Shaping a minibinder for a Flavobacterium acetyltransferase

The binder covers a patch of helix, strand and loop where aromatic and aliphatic side chains lie beside several lysines and an arginine. The patch belongs to a GNAT family acetyltransferase from Flavobacterium, and the binder is an 80-residue helical protein. All structures and outcomes here are model predictions, not experimental measurements.

Target sequence, possibly one domain of the protein: MPKKLVKNSTYEIQEIKAYNFESIIEIIHESKLIGEELLNIDDAVLFIKSKLERNKAKIYATFQGVNPIGFVVLFVKINPLSVIKYNWHISYLYVKPEHRRNKIAQEMMLKCIDYAKITKAEYLSLNTGTDNFAAHKLYENLGFYRRDFIANYFYYELNLNH

Starting binder: METRRERLQRQLKIISDNYDDLKFDVENITEKEFKILVNIHGDYSPDYQRPNGLEIFKKELREILRAMEEAYKKIEAELQ

Structure prediction before any mutation:
């Protein structure tokens, strides 16, 4: 059964670069994804910006008008067993609670997958909590598979060879 | 369709870009930044939790940098 594409004219995904990084700092803080109790979030934000400036991170954000309502951050992951390869890790994926269930996370994930393919990555990887059932379903529907289990996290990969 | 020459040139670019980034980290990464990087990648190696975890990480990066140098030379020779 073909899936009908629903055009969501109220949302727009944009790539975030160094020049517009300021537009997402507040939503990064709101998300609380960067372990506030273990890490200084201001230091983490500066680190993310530094990697973005060196082309070792890729960031997409979804906007409603001028307001960011979601973001995703990828980082380069180097395979130490083969230095001629180039892979990506999704470290953060967030959508404001009031905007969930509108396929915003899925659309941002599709952008990440497309970018990983364009850069000829072998795989795209991520970690998610073992009790985050909605995320498990999202990732598995996109073709990610559970490869490992570490503490309270599942490690997922999407194979991009072929 | 990517030719053999185009593939080798792409591989050299990948090595060069990643080499510069890793060398920057070896020379400049702070303890705080190291902890952020571990969190970002979810790579909770027991070695990284030790008091000298950052130095262990840097040693591993230097080994990777050496491997990159050797791979670069080999691919360069294949191009001419």
């Amino acid at each position: 059964m073909p899936k009908k594409l629903v055009k969501n004219s109220t949302y727009e995904i944009q790539e975030i670069k160094a020049y517009n990084f300021e537009s997402i700092i507040e939503i990064i803080h709101e998300s609380k994804l960067i372990g506030e109790e273990l890490l200084n979030i201001d230091d983490a934000v500066l680190f993310i910006k530094s990697k973005l400036e060196r082309n070792k991170a890729k960031i997409y954000a979804t906007f409603q008008g001028v307001n960011p309502i979601g973001f995703v951050v990828l980082f380069v992951k180097i395979n130490p067993l083969s230095v001629i390869k180039y892979n990506w890790h999704i470290s953060y994926l967030y959508v404001k609670p009031e905007h969930r269930r509108n396929k915003i996370a899925q659309e941002m994930m599709l952008k990440c997958i497309d970018y990983a393919k364009i850069t000829k990555a072998e795989y795209l990887s991520l970690n998610t909590g073992t009790d985050n059932f909605a995320a498990h379903k999202l990732y598995e529907n996109l073709g990610f598979y559970r490869r490992d289990f570490i503490a309270n996290y599942f490690y997922y990969e999407l194979n991009l060879n072929h | 369709m990517e030719t053999r020459r185009e593939r080798l040139q792409r591989q050299l670019k990948i090595i060069s870009d990643n080499y510069d980034d890793l060398k920057f980290d070896v020379e400049n990464i702070t303890e705080k930044e190291f902890k952020i990087l571990v969190n970002i990648h979810g790579d909770y190696s027991p070695d990284y939790q030790r008091p000298n975890g950052l130095e262990i990480f840097k040693k591993e990066l230097r080994e990777i940098l050496r491997a990159m140098e050797e791979a670069y030379k080999k691919i360069e020779a294949e191009l001419q």

Each mutant is built on the running best and compared with it.

Binder D17, in helix 1, hydrogen-bonds through its backbone to target K56. What would you expect D17S to do to binding?

Result: Probably strengthen it. S17 now hydrogen-bonds to K56 through its side chain, which suggests that a short hydroxyl is well placed for this lysine. D17S is carried forward.

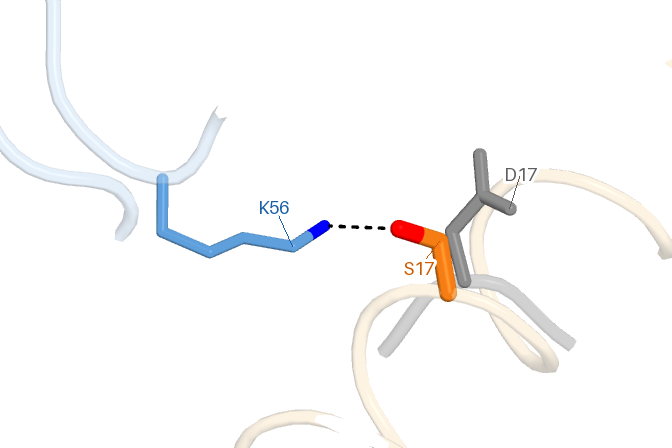
D17S beside target K56, with the old side chain gray, the new one orange and target residues blue. Each close-up shows one of several predicted models, with close polar atoms joined by dashes; some don't hold up in repeat predictions, and the text doesn't count them.

Binder D21, in helix 1, forms salt bridges with target K51 and R54 and rests against K56. Is D21E predicted to improve on the running best?

Result: No, it is a step backward. E21 keeps those interactions and adds packing on target K51, while binder L22 settles against target I78. The charge is unchanged, so the extra length may be what fits poorly. D21 stays.

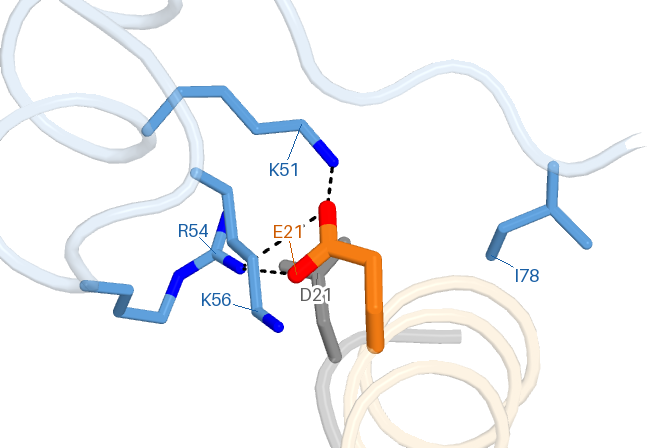
D21E with target K51, R54, K56 and I78.

Binder L22, in helix 1, only grazes target I78. Does L22G give the target a stronger predicted partner?

Result: No, a much weaker one. G22 makes no lasting contact and the binder shifts. Binder P46 reaches target I150, but binder N18, I36 and N39 lose contacts with target I78, A44 and Y92, respectively. Flexible glycine may loosen the helix or leave a gap in the binder's own packing.

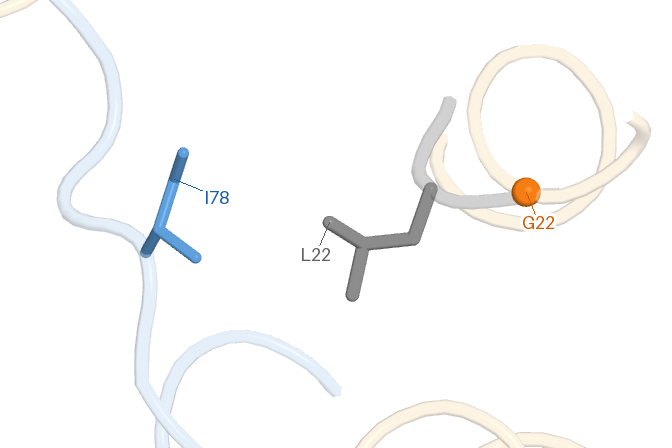
L22G near target I78.

Binder Q11, in helix 1, lightly brushes target I84. Is the Q11N mutant predicted to bind more strongly?

Result: No, it appears to bind far more weakly, and the complex cannot be modelled with confidence. Such a faint contact does not explain the loss, though asparagine's poorer fit to helices could contribute.

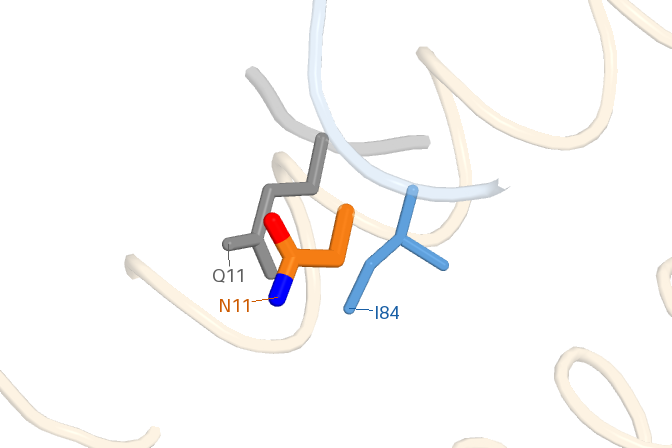
Q11N near target I84.

Binder N18, in helix 1, hydrogen-bonds to target K56 and touches I78, while binder I64, in helix 3, lies against target P80. What would you expect from N18D together with I64F?

Result: Probably much weaker binding. No reliable binding position emerges. Either the added charge or the bulkier ring could be responsible, and this pair cannot separate them.

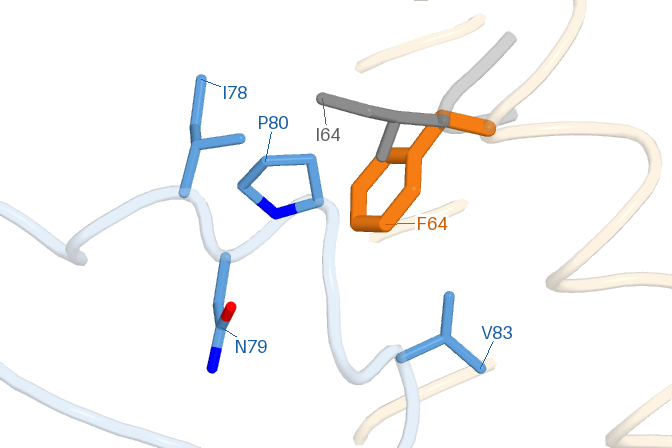
I64F with target I78, N79, P80 and V83.

Binder I40, in helix 2, sits against target F47, F75 and Y92, with a backbone hydrogen bond to S91. Binder N18 still meets target K56 and I78. Is N18F with I40F a predicted improvement?

Result: No, a setback. F40 keeps the old contacts and adds target I48. F18 spreads over target K56, V76, I78 and Y86 but cannot form the hydrogen bond. The lost bond or crowding by either ring may outweigh the wider contact.

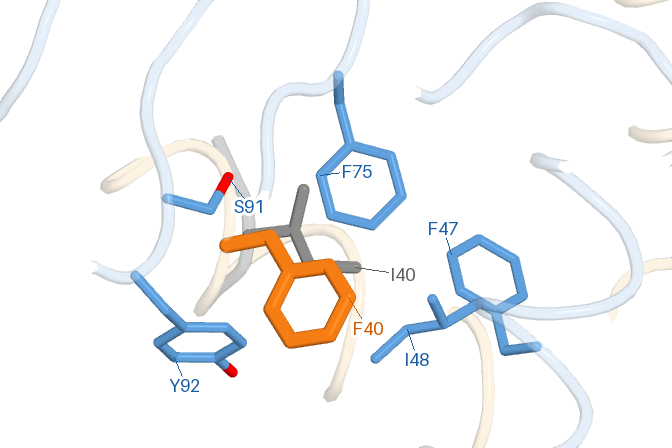
I40F among target F47, I48, F75, S91 and Y92.

Binder I14, in helix 1, leans on target Y86. Does I14V make a stronger partner in the model?

Result: Yes, a stronger one. V14 still meets Y86, so the contacts offer no clear explanation, although the slightly smaller branched side chain may fit the ring more comfortably. I14V joins D17S in the running best.

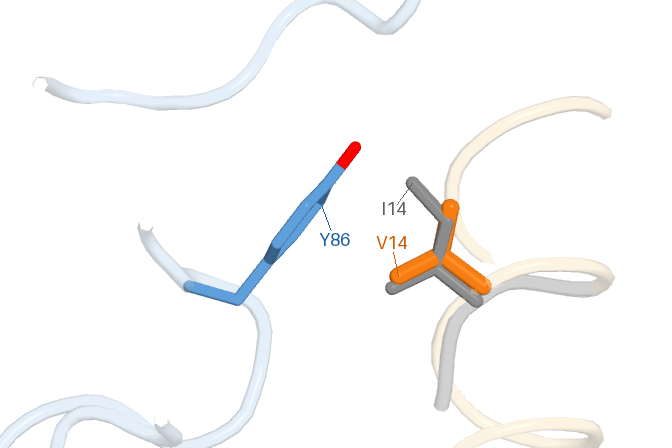
I14V against target Y86.

With V14 in place, binder D21 still pairs with target K51 and R54 and touches K56. Is D21E predicted to bind more strongly in this setting?

Result: No, it again appears weaker. E21 keeps the same partners and binder Q11 gains contact with target I84. However, binder D25 loses its salt bridge to target R54, and binder A67 leaves target V83. The repeated loss suggests that aspartate's shorter reach suits this basic cluster.

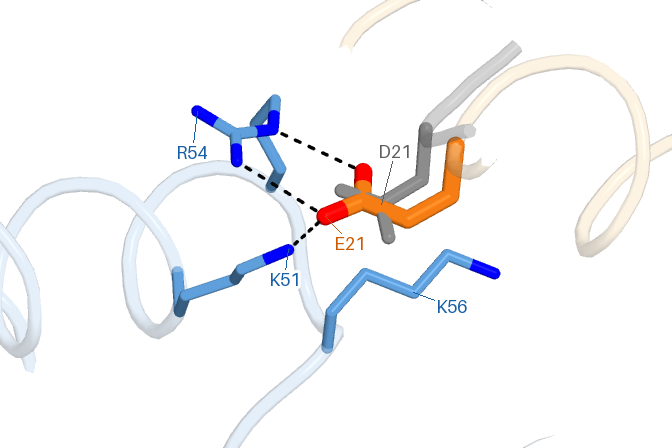
D21E with target K51, R54 and K56.

Binder V14 contacts target Y86, and binder L37, in helix 2, contacts target F47. What would you expect V14A with L37I to do?

Result: Probably weaken binding greatly. The model finds no dependable arrangement for the complex. Alanine may be too small to cover Y86, or isoleucine's branching may fit badly against F47, but neither substitution is tested alone.

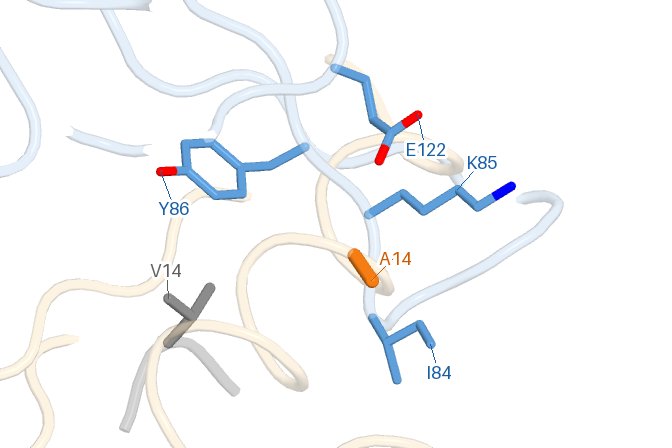
V14A, laid onto the earlier design's pose, with target I84, K85, Y86 and E122.

Binder D21 bridges to target K51 and R54, and its neighbor L22 touches target I78. Is D21A with L22W predicted to be an advance?

Result: No, a large step backward. A21 only rests on target K56, and W22 lies against K56 and I78. The salt bridges at position 21 vanish, as do the hydrogen bonds from binder S17 and N18 to K56. New packing on target I84, K85 and Y86 apparently cannot compensate. Lost charge, added bulk or both may disrupt this polar network.

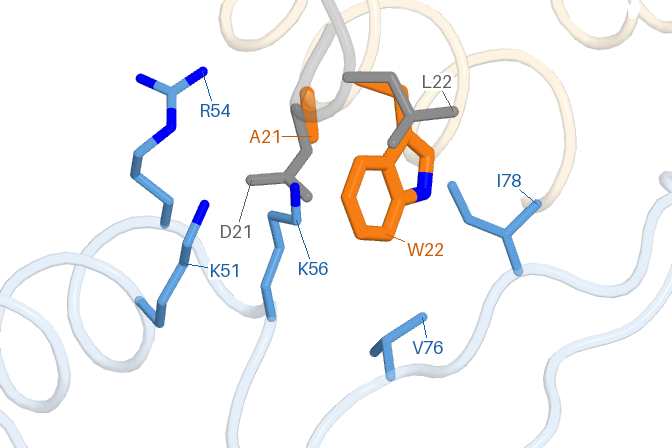
D21A and L22W with target K51, R54, K56, V76 and I78.

Binder F24, in helix 1, lies against target R54. Does F24E give the target a stronger predicted partner?

Result: No, a far weaker one. Despite its opposite charge, E24 forms no stable contact with R54, and binder H41 loses a backbone hydrogen bond to target K77. The arginine may prefer a broad surface to pack against here.

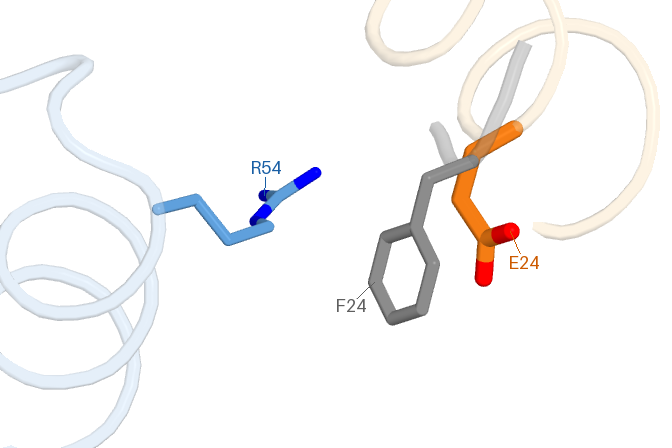
F24E near target R54.

Binder F24 therefore remains against target R54. Is F24I predicted to bind more strongly?

Result: No, it appears much weaker. I24 still touches R54, though binder A67 loses contact with target V83. Both substitutions at 24 remove the aromatic ring, which suggests that its flat face matters, perhaps through a cation–pi interaction with the arginine.

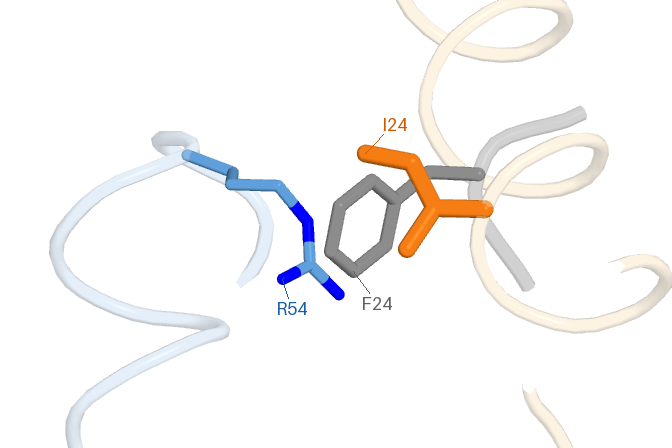
F24I beside target R54.

Binder V26, in helix 1, has no regular contact with the target, while binder A67, in helix 3, touches target V83. What would you expect from V26S with A67K?

Result: Probably stronger binding. K67 keeps the V83 contact and adds a hydrogen bond to the backbone of target P80, while S26 stays out of contact. Lysine's reach to this loop is a plausible cause, but S26 could help indirectly. Both are carried forward.

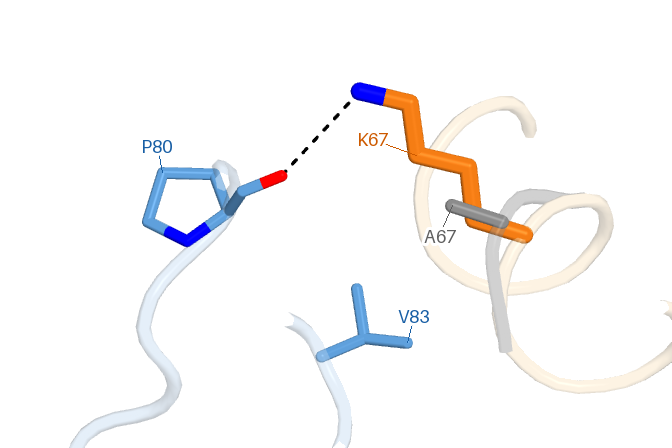
A67K with target P80 and V83.

Binder N18 hydrogen-bonds to target K56 and touches I78, and binder D21 pairs with target K51 and R54. Is N18L with D21E a predicted improvement?

Result: No, a large setback. L18 packs against target I78 and Y86 without the K56 bond, while E21 keeps its partners. Binder H41 gains a backbone bond to target N127, but binder D25, D43 and K67 lose polar links to target R54, K77 and P80, respectively. D21E is already unfavorable alone, and losing the amide at 18 may add to the cost.

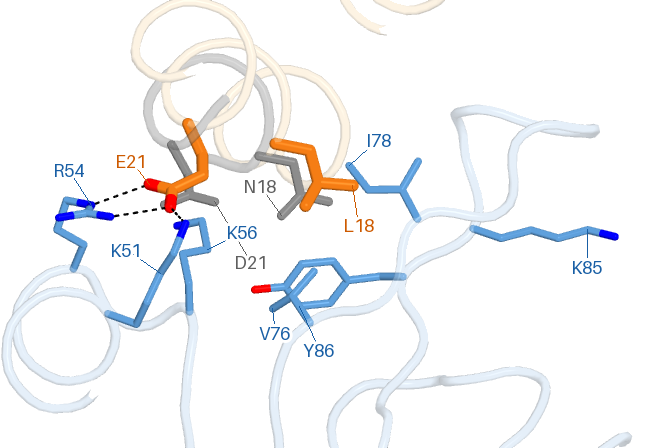
N18L and D21E with target K51, R54, K56, V76, I78, K85 and Y86.

Binder N39, in helix 2, hydrogen-bonds to target Y92. Does N39H make a stronger partner in the model?

Result: No, a roughly equivalent one. H39 preserves the bond and adds packing on target L39 and Y92. Either polar side chain seems able to serve the tyrosine, and N39 stays.

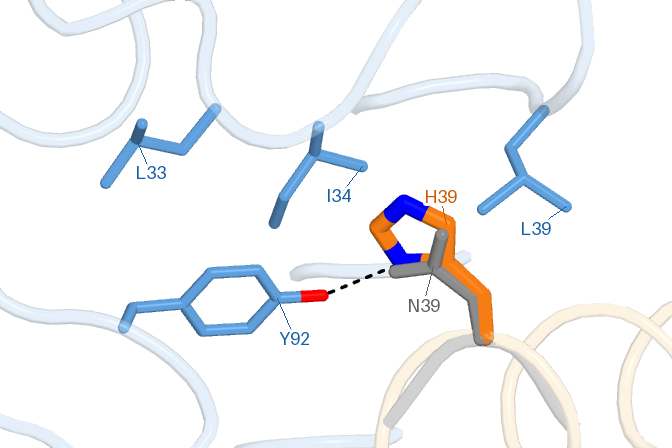
N39H with target L33, I34, L39 and Y92.

The overall best carries I14V, D17S, V26S and A67K. It is predicted to be far better than the start, with a confidently modelled interface.

Final binder: METRRERLQRQLKVISSNYDDLKFDSENITEKEFKILVNIHGDYSPDYQRPNGLEIFKKELREILRKMEEAYKKIEAELQ

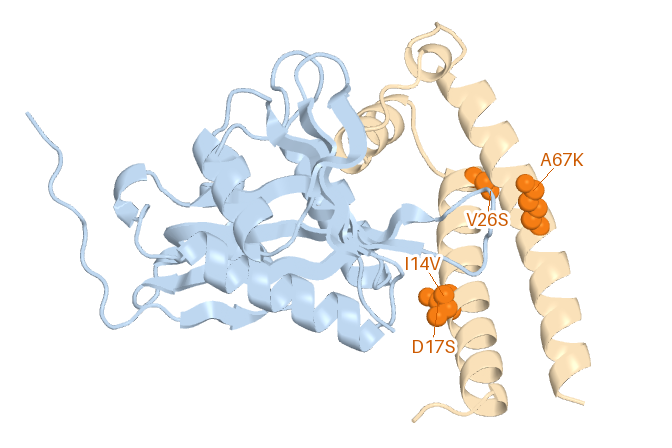
The whole final complex, with the target pale blue, the binder pale orange and side chains that differ from the start as orange spheres.

On helix 1, the predictions favor a side chain matched in size and chemistry to each partner. Binder S17 and N18 hydrogen-bond to target K56, and aspartates at binder 21 and 25 pair with target K51 and R54. An aromatic ring at binder 24 lies against target R54, and valine at binder 14 suits target Y86.

On helix 2, the favored design keeps aliphatic I36, L37 and I40 around target F47, with a hydrogen-bonding side chain at binder 39 for target Y92. On helix 3, I64, K67 and M68 cover target I78, P80 and V83, although K67 is tested only alongside S26.

The predictions discourage lengthening binder D21, removing the F24 ring, or shortening Q11 and L22 to asparagine and glycine just because their contacts look slight. Replacing binder N18 also fares poorly, though always in combination. Extra contacts alone are no sign of progress, especially when they come at the expense of the polar network around target K51, R54 and K56.